# Nanobody binding at an exposed strand and aromatic patch of an acyl-CoA thioesterase

This site on an acyl-CoA thioesterase from Hyphomicrobiales poses two chemical problems at once. A binder has to pair with the backbone of an exposed strand bearing charged side chains, and it has to cover a neighbouring cluster of aromatic rings. All structures and binding effects described here are computed, and none is measured.

Target sequence: MTRPTFTVTRKIRFGHVDPAGIVYYPHYFDMFNGVVEDFFDDCVGASFQAMRSEFGVVTPLRNIEADFIAPCRIGDKLDLALTLVKVGRTSLRILIDGTVNGSPRLAAKLAIVFVSAGDGRAVEPPPSVQARLKELAAD

Starting nanobody: QVQLQESGGGLVQAGGSLRLSCAASGSLSSIDFVGWYRQAPGKQRELVAVISGVATMRADSVKGRFTISRDNAKNTVYLQMDSLRPEDTAVYYCNAVRLSNLRQEYWGQGTQVTVSS

Predicted starting complex, target first:
């Protein structure tokens, strides 16, 4: 049972690539952040903005380790599949696997912490968010 | 205004280890990414590993064998290369990137790594 929790597709555009038409690696990190944001928006049902404004909670990245398997080129449609590995009390461990037409391009491990926007201490996410995350991880 | 100098290259037997150093003449605090590329004769330059804050990326071909790390006090980035193979033979280049409206890249001169069988 290893279906991804959430999948989005990013088209690789001129602004993502170097002169050889290959994705310039800093843009992958931006894409990882975007996938997590989309996951919270579209799958969890609680945007980063709503969590901050309504609950004072933000989601900094504690750690990311990524493996570059093969380059992505301009025009590619990069499928980014997010899998929840672990829902901690104040943290998440996430995998993101990137493929183009099923061919592996990258794999990333992310650790995210929920923290208070006011003082930066680790906190539990809002109860509805925690419940939803646990529901998604049990699948 | 960042100048990069690689060191630590040389000849090593297969299975051996080397540690490459990239020392910066200028603060790395304004640099978003520091990394290592390599280029073997007749091949395109390829990304080996990069580090930024709490994030790292590495080529899958070096996974489990190469580790990138950063010492801010010494203004230096390291590439620890273990379990070296002849196919790791290449010139290794340090690269630093500052993301801004005008993307700025800085490159070192390169250091040769030769892995004999």
């Amino acid at each position: 049972m290893t279906r991804p929790t959430f999948t989005v597709t990013r088209k690789i555009r001129f602004g993502h690539v170097d002169p050889a038409g290959i994705v310039y690696y800093p843009h992958y990190f931006d894409m990882f952040n975007g996938v997590v944001e989309d996951f919270f928006d579209d799958c969890v049902g609680a945007s980063f903005q709503a969590m901050r404004s309504e609950f004072g909670v933000v989601t900094p990245l504690r750690n990311i380790e990524a493996d570059f398997i093969a380059p992505c080129r301009i025009g590619d449609k990069l499928d980014l599949a997010l899998t929840l590995v672990k829902v901690g009390r104040t943290s998440l461990r996430i995998l993101i696997d990137g493929t183009v037409n099923g061919s592996p391009r990258l794999a990333a491990k992310l650790a995210i912490v929920f923290v208070s926007a006011g003082d930066g201490r680790a906190v539990e996410p809002p109860p509805s968010v925690q419940a939803r995350l646990k529901e998604l991880a049990a699948d | 205004q960042v100048q990069l100098q690689e060191s630590g290259g040389g000849l090593v037997q297969a299975g051996g280890s080397l540690r490459l150093s990239c020392a910066a003449s200028g603060s790395l605090s304004s640099i978003d990414f520091v990394g290592w590329y390599r280029q073997a004769p007749g091949k395109q330059r390829e990304l080996v590993a990069v580090i930024s804050g709490v994030a790292t990326m590495r080529a899958d071909s070096v996974k489990g064998r190469f580790t990138i790390s950063r010492d801010n006090a010494k203004n230096t980035v390291y590439l620890q290369m273990d379990s070296l193979r002849p196919e790791d033979t290449a010139v290794y280049y340090c690269n630093a990137v500052r993301l801004s409206n005008l993307r700025q890249e800085y490159w070192g001169q390169g250091t040769q790594v030769t892995v004999s069988s």

Numbering is sequential along each chain and follows no antibody scheme. In the starting model, the nanobody's CDR2 runs along target residues Arg62 to Phe68, while CDR1, CDR3 and framework side chains surround target Tyr24, Tyr25, Pro26 and Phe29. Each variant is compared with its parent, the best design so far.

## 1. Arg58 to His and Ala59 to Phe

Changing Arg58 to His and Ala59 to Phe in CDR2 gives a large predicted loss. In the parent, Arg58 pairs its backbone with target Ala66 and Phe68 and forms a salt bridge with target Asp67, while Ala59 only grazes Phe68. The variant cannot be placed reliably. Lost charge or added bulk could be responsible, and neither substitution is kept.

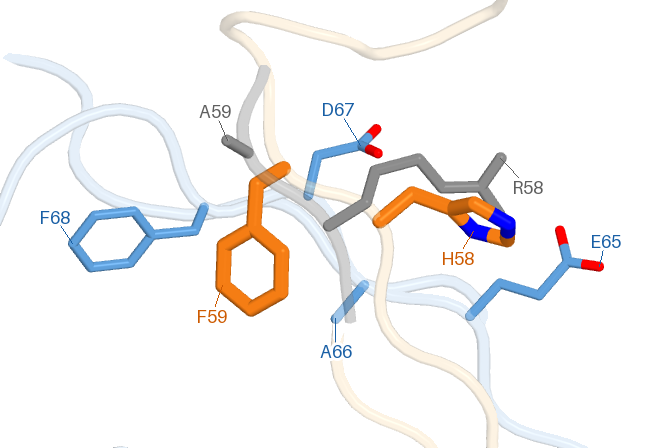
Arg58 to His and Ala59 to Phe, overlaid on the parent's pose, with old side chains gray, new ones orange, and target Glu65, Ala66, Asp67 and Phe68 blue. Only one of the repeated predictions is pictured each time, with dashes for its possible hydrogen bonds; a bond that most other predictions lack is treated as absent in the text.

## 2. Val97 to Ala and Arg103 to Gly

The CDR3 variant combining Val97 to Ala with Arg103 to Gly ranks far lower. Both original side chains rest against target Tyr24, and without them no dependable binding mode emerges. Uncovering that ring is a plausible cause, but this pair cannot show which substitution matters.

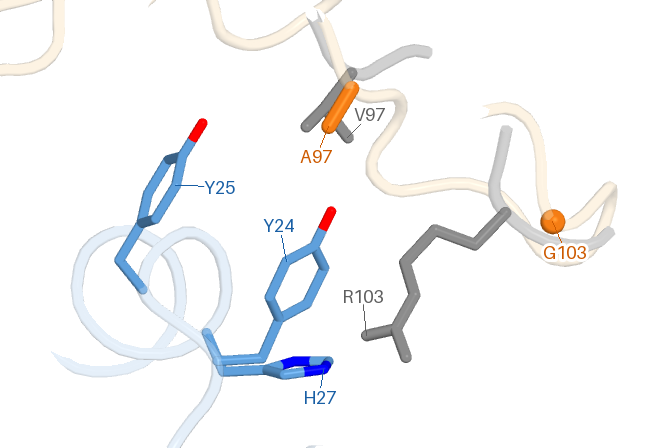
Val97 to Ala and Arg103 to Gly, overlaid on the parent's pose near target Tyr24, Tyr25 and His27.

## 3. Phe33 to Met

Phe33 to Met, in CDR1, is predicted to be harmful. Methionine reaches the same target residues as phenylalanine: Tyr25, Pro26 and Phe29. The difference may lie in the quality of the fit, with a flexible chain matching these rings less well than a flat, rigid one.

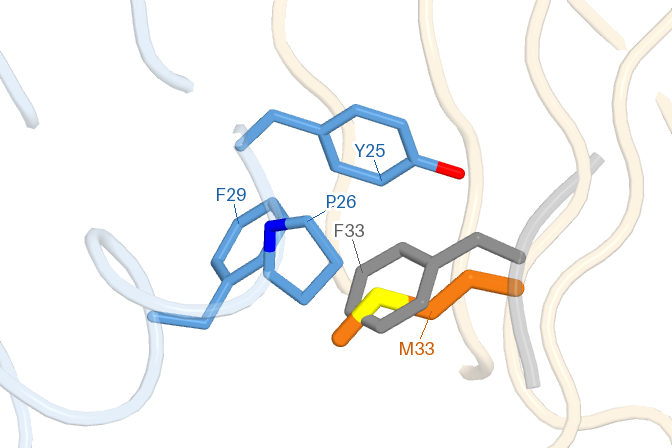
Phe33 to Met beside target Tyr25, Pro26 and Phe29.

## 4. Arg58 to Ile

Arg58 to Ile ranks far below the parent. Isoleucine cannot form the salt bridge with target Asp67, and the modelled complex becomes uncertain. A change at position 58 is thus enough for a large predicted loss, probably because this acidic stretch of the strand favors a positive partner.

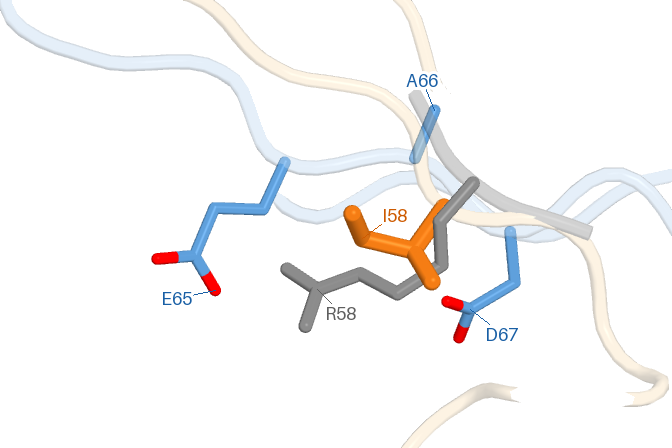
Arg58 to Ile, overlaid on the parent's pose near target Glu65, Ala66 and Asp67.

## 5. Phe33 to Tyr

A predicted loss follows from Phe33 to Tyr. The added hydroxyl may be hard to accommodate where phenylalanine meets target Tyr25, Pro26 and Phe29, although the variant's placement is too uncertain to confirm this.

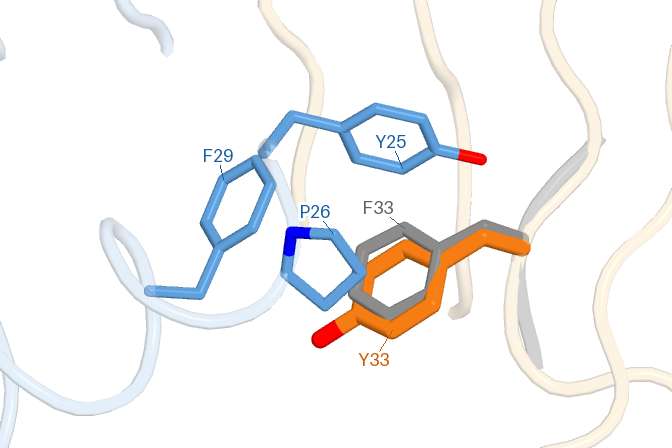
Phe33 to Tyr with target Tyr25, Pro26 and Phe29.

## 6. Arg103 to Asp

Arg103 to Asp is predicted to be very harmful. A long, positive side chain lying against target Tyr24 gives way to a short, negative one, and no trustworthy pose results. Aspartate presumably offers the ring neither the reach nor the charge that suits it.

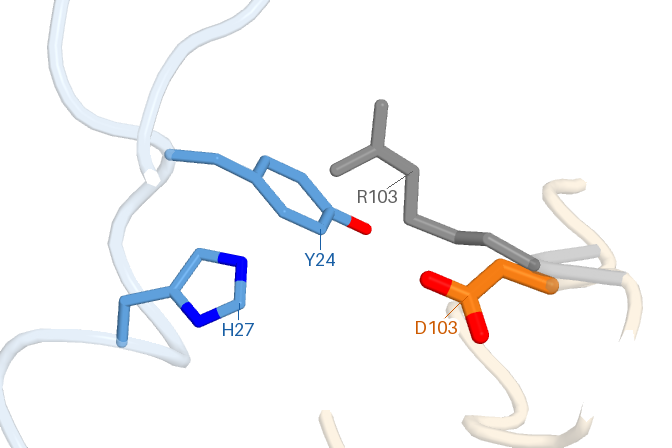
Arg103 to Asp, overlaid on the parent's pose near target Tyr24 and His27.

## 7. Arg103 to Lys

Arg103 to Lys is predicted to be harmless, ranking about level with the parent. Lysine keeps the contact with target Tyr24, and binder Leu47 picks up target Phe68. Together with the glycine and aspartate variants, this suggests that a long, positive side chain suits the position. With no gain, the parent keeps arginine.

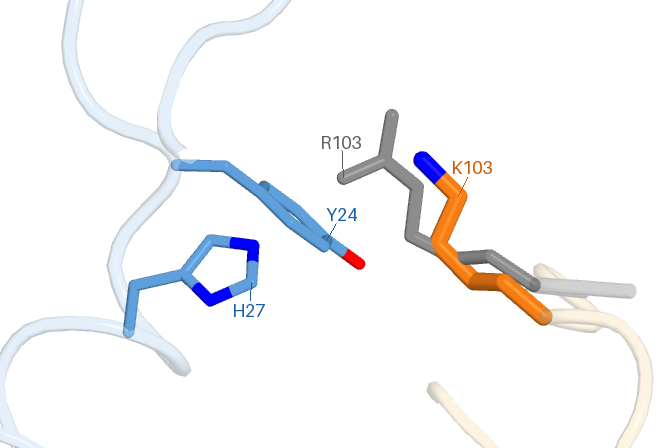
Arg103 to Lys beside target Tyr24 and His27.

## 8. Thr56 to Arg

Thr56 to Arg, in CDR2, ranks higher and becomes the new parent. Both residues make backbone hydrogen bonds with target Ile64 and Ala66. Elsewhere, binder Leu47 gains target Phe68, while binder Val54 and Met57 lose target Asn63 and Tyr28, respectively. These mixed shifts do not clearly explain the gain. Attraction to nearby target Glu65 may contribute, though no salt bridge appears.

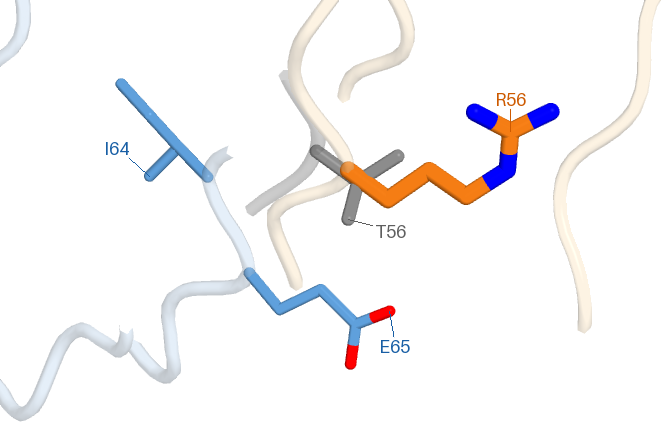
Thr56 to Arg alongside target Ile64 and Glu65.

## 9. Val97 to Ala

Val97 to Ala on its own brings a predicted gain and is carried forward. Valine touches target Tyr24 and Pro26 in this parent, whereas alanine keeps only Pro26. Binder Glu105 also loses its hydrogen bond to Tyr24. In exchange, target Tyr25 gains a hydrogen bond with the backbone of binder Gly35 and packing from binder Asn95, and binder Val50 reaches target Phe29.

The smaller side chain may let the surfaces settle closer around Tyr25. The result also points to Arg103 to Gly as the likelier problem in variant 2, although the parents differ.

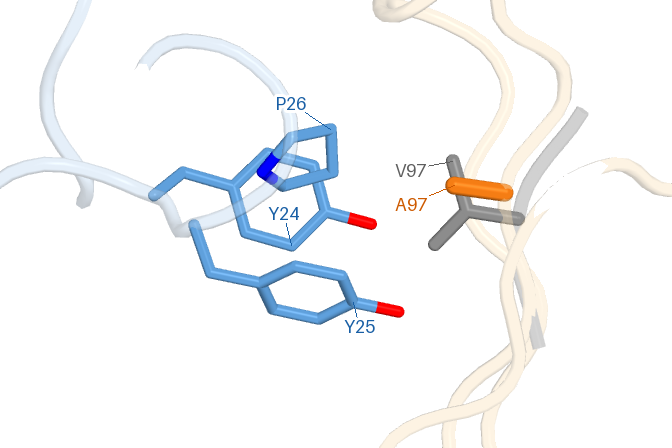
Val97 to Ala near target Tyr24, Tyr25 and Pro26.

## 10. Gly53 to Asn

Gly53 to Asn, in CDR2, is predicted to be helpful and is kept. Neither residue makes a lasting contact with the target, so contacts do not explain the result. Replacing a flexible glycine might steady the loop as it approaches the target strand.

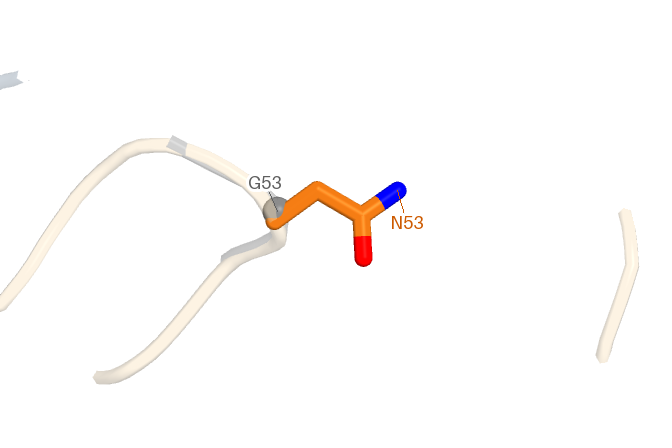
Gly53 to Asn, with no target residue close enough to be drawn.

## 11. Arg56 to Ile

With Arg56 to Ile, the design ranks far lower. The backbone bonds to target Ile64 and Ala66 survive, but binder Asn95 loses its hydrogen bond to target Tyr24 and its packing against Tyr25, and binder Ala97 leaves target Pro26. Since threonine, arginine and isoleucine all pair with the strand, arginine's advantage probably comes from its side chain, perhaps its charge.

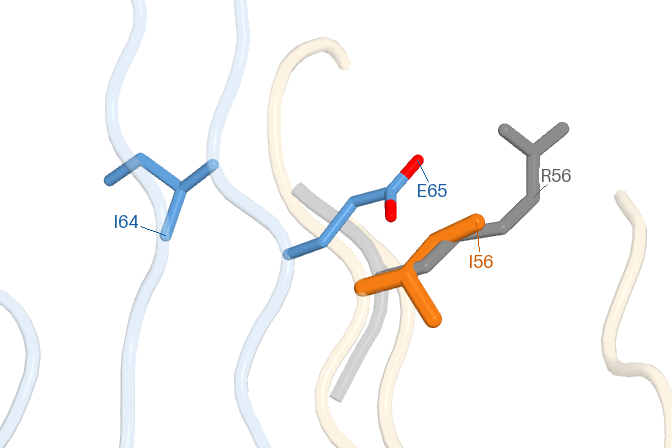
Arg56 to Ile alongside target Ile64 and Glu65.

## 12. Val54 to Ile and Arg56 to Gln

Together, Val54 to Ile and Arg56 to Gln produce a large predicted loss. Both CDR2 positions stay paired with the strand, and Ile54 adds contact with target Leu61 and a backbone hydrogen bond to target Asn63. However, binder Asn95 and Ala97 no longer pack against target Tyr25 and Pro26, respectively. The resemblance to variant 11 hints that losing Arg56 matters, but the two effects are not separated.

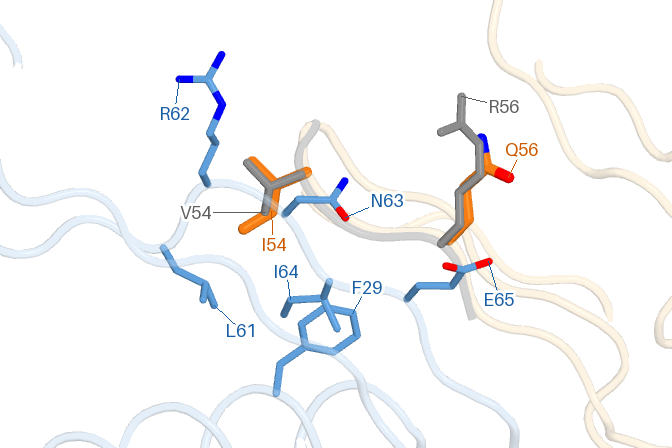
Val54 to Ile and Arg56 to Gln with target Phe29 and Leu61 through Glu65.

## 13. Val54 to Asn and Glu105 to Ile

Val54 to Asn in CDR2 with Glu105 to Ile in CDR3 ranks higher, and both enter the parent. Asn54 trades packing against target Arg62 for a hydrogen bond to the backbone of target Leu61, while staying paired with Ile64. Ile105 lies against target Tyr24, as glutamate does in the parent.

Tyr24 also gains a hydrogen bond with the backbone of binder Ala96 and contact with binder Ala97, which leaves target Pro26. Binder Met57 regains target Tyr28. Either the new polar bond at position 54 or a more nonpolar cover for Tyr24 could account for the gain.

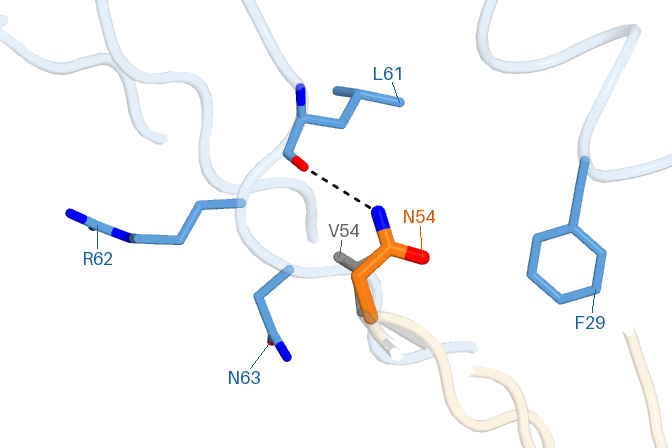
Val54 to Asn near target Phe29, Leu61, Arg62 and Asn63.

## 14. Asn95 to Val

Asn95 to Val, at the base of CDR3, is predicted to be strongly harmful. Asparagine hydrogen-bonds to target Tyr24 and Tyr25 and packs against the latter, whereas valine offers only a backbone bond to Tyr25. Binder Gly35, Ala96 and Ala97 also lose their contacts with these tyrosines. The amide appears to organize a polar network that valine cannot sustain.

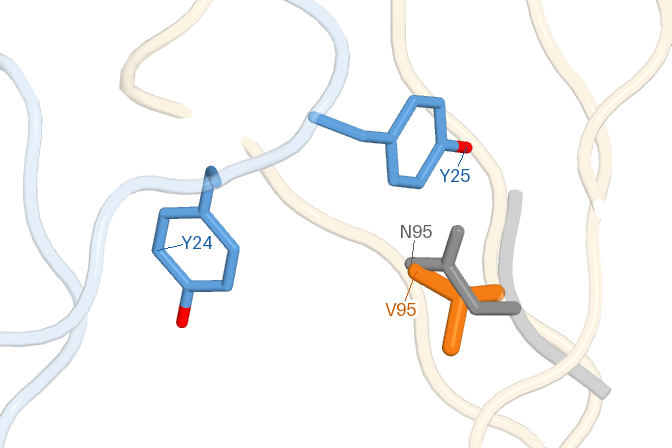
Asn95 to Val beside target Tyr24 and Tyr25.

## 15. Ala55 to Gln

A large predicted loss accompanies Ala55 to Gln in CDR2. Glutamine retains alanine's contacts with target Phe29 and Ile64 and adds Leu61, while binder Val50 and Arg56 reach target Phe29 and Glu65, respectively. More contact need not mean a better fit: a larger, polar group may be costly in this nonpolar spot.

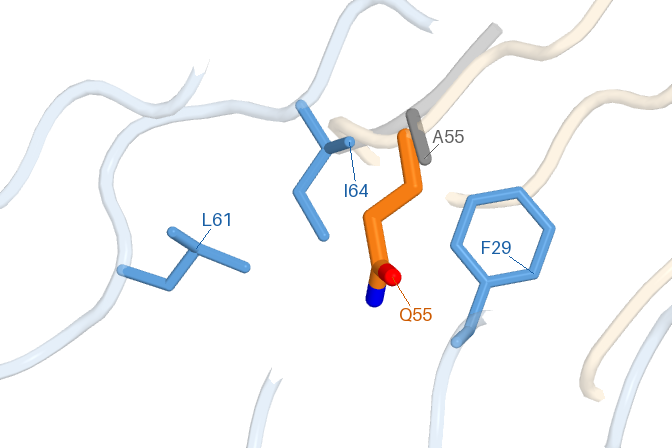
Ala55 to Gln among target Phe29, Leu61 and Ile64.

## 16. Asn54 to Val and Arg58 to Tyr

The combination of Asn54 to Val and Arg58 to Tyr ranks far lower. Val54 returns to target Arg62 and gives up the bond to Leu61. Tyr58 preserves the backbone pairing but lacks the salt bridges that arginine now makes with both target Glu65 and Asp67. Binder Met57 and Ala96 also lose target Tyr28 and Tyr24, respectively. Lost charge fits the earlier position 58 variants, though the reversion at 54 may share the blame.

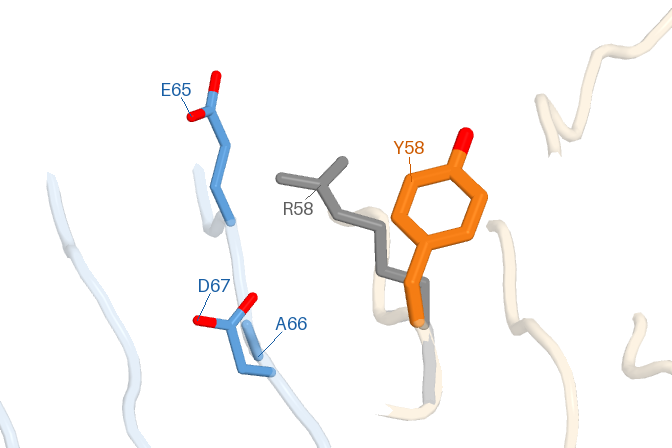
Arg58 to Tyr alongside target Glu65, Ala66 and Asp67.

## 17. Leu102 to Asn

Leu102 to Asn, in CDR3, is predicted to be harmful. Leucine sits against target Pro26 and His27, whereas asparagine only brushes target Gly15 and His27. Hydrogen bonds from binder Asn95 and Ala96 to target Tyr24 also disappear, suggesting that leucine's nonpolar packing helps hold the loop in place.

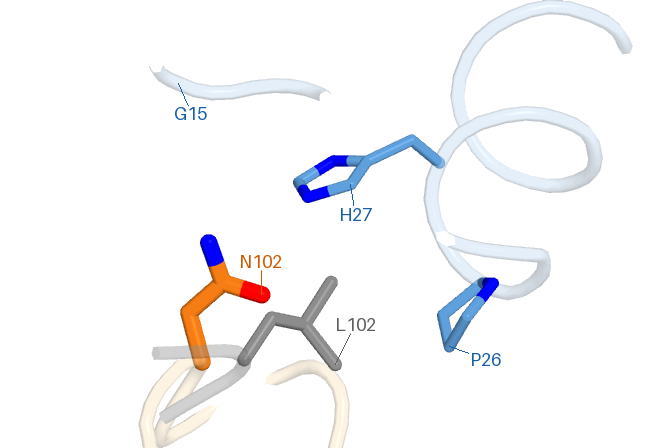
Leu102 to Asn near target Gly15, Pro26 and His27.

## 18. Phe33 to Leu

Phe33 to Leu ranks below the parent. Leucine still touches target Tyr25, Pro26 and Phe29, but other contacts rearrange. For example, binder Val50 gains target Phe29, while binder Met57 loses target Tyr28 and binder Ala96 loses its bond to target Tyr24. As with methionine, nonpolar character alone seems not to replace the phenyl ring.

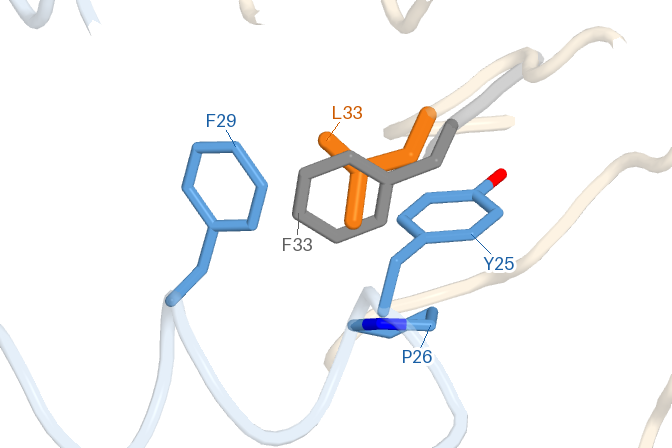
Phe33 to Leu beside target Tyr25, Pro26 and Phe29.

## The best design and what the target favors

The best design is variant 13, which ranks far above the start. It carries Gly53 to Asn, Val54 to Asn, Thr56 to Arg, Val97 to Ala and Glu105 to Ile.

Final sequence: QVQLQESGGGLVQAGGSLRLSCAASGSLSSIDFVGWYRQAPGKQRELVAVISNNARMRADSVKGRFTISRDNAKNTVYLQMDSLRPEDTAVYYCNAARLSNLRQIYWGQGTQVTVSS

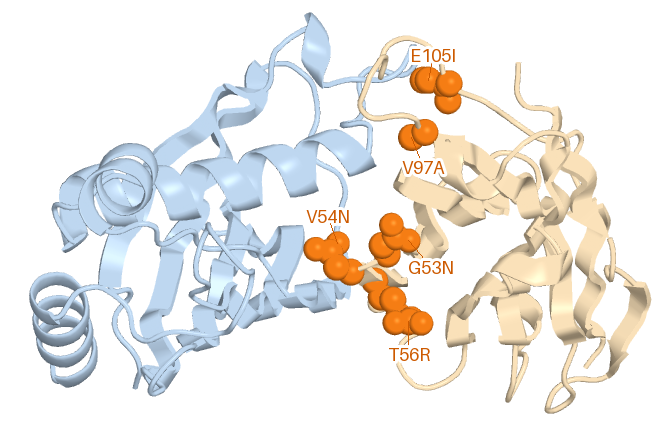
The whole final complex, with the target pale blue, the binder pale orange and side chains that differ from the start as orange spheres.

Along the target strand, the predictions favor backbone pairing through binder positions 54, 56, 58 and 60, supported by arginine at 56 and 58 near target Glu65 and Asp67. Binder Met57 packs into the aromatic patch and binder Lys63 forms a salt bridge with Asp67, though neither is varied. Small alanine is preferred at binder position 55, and asparagine at 53 despite its lack of steady contact.

Over the aromatic patch, the predictions favor a binder with phenylalanine at 33, a hydrogen-bonding asparagine at 95, small alanine at 97 and nonpolar leucine at 102. Asn54 and Ile105 are supported only as a pair. Arginine or lysine suits position 103 in the starting design, although it makes no steady contact in the final model.

The changes predicted to be worth avoiding are removing the positive charge at 56 or 58, reversing it at 103, placing a larger polar side chain at 55, making 95 nonpolar or 102 polar, and exchanging Phe33 even for methionine, tyrosine or leucine.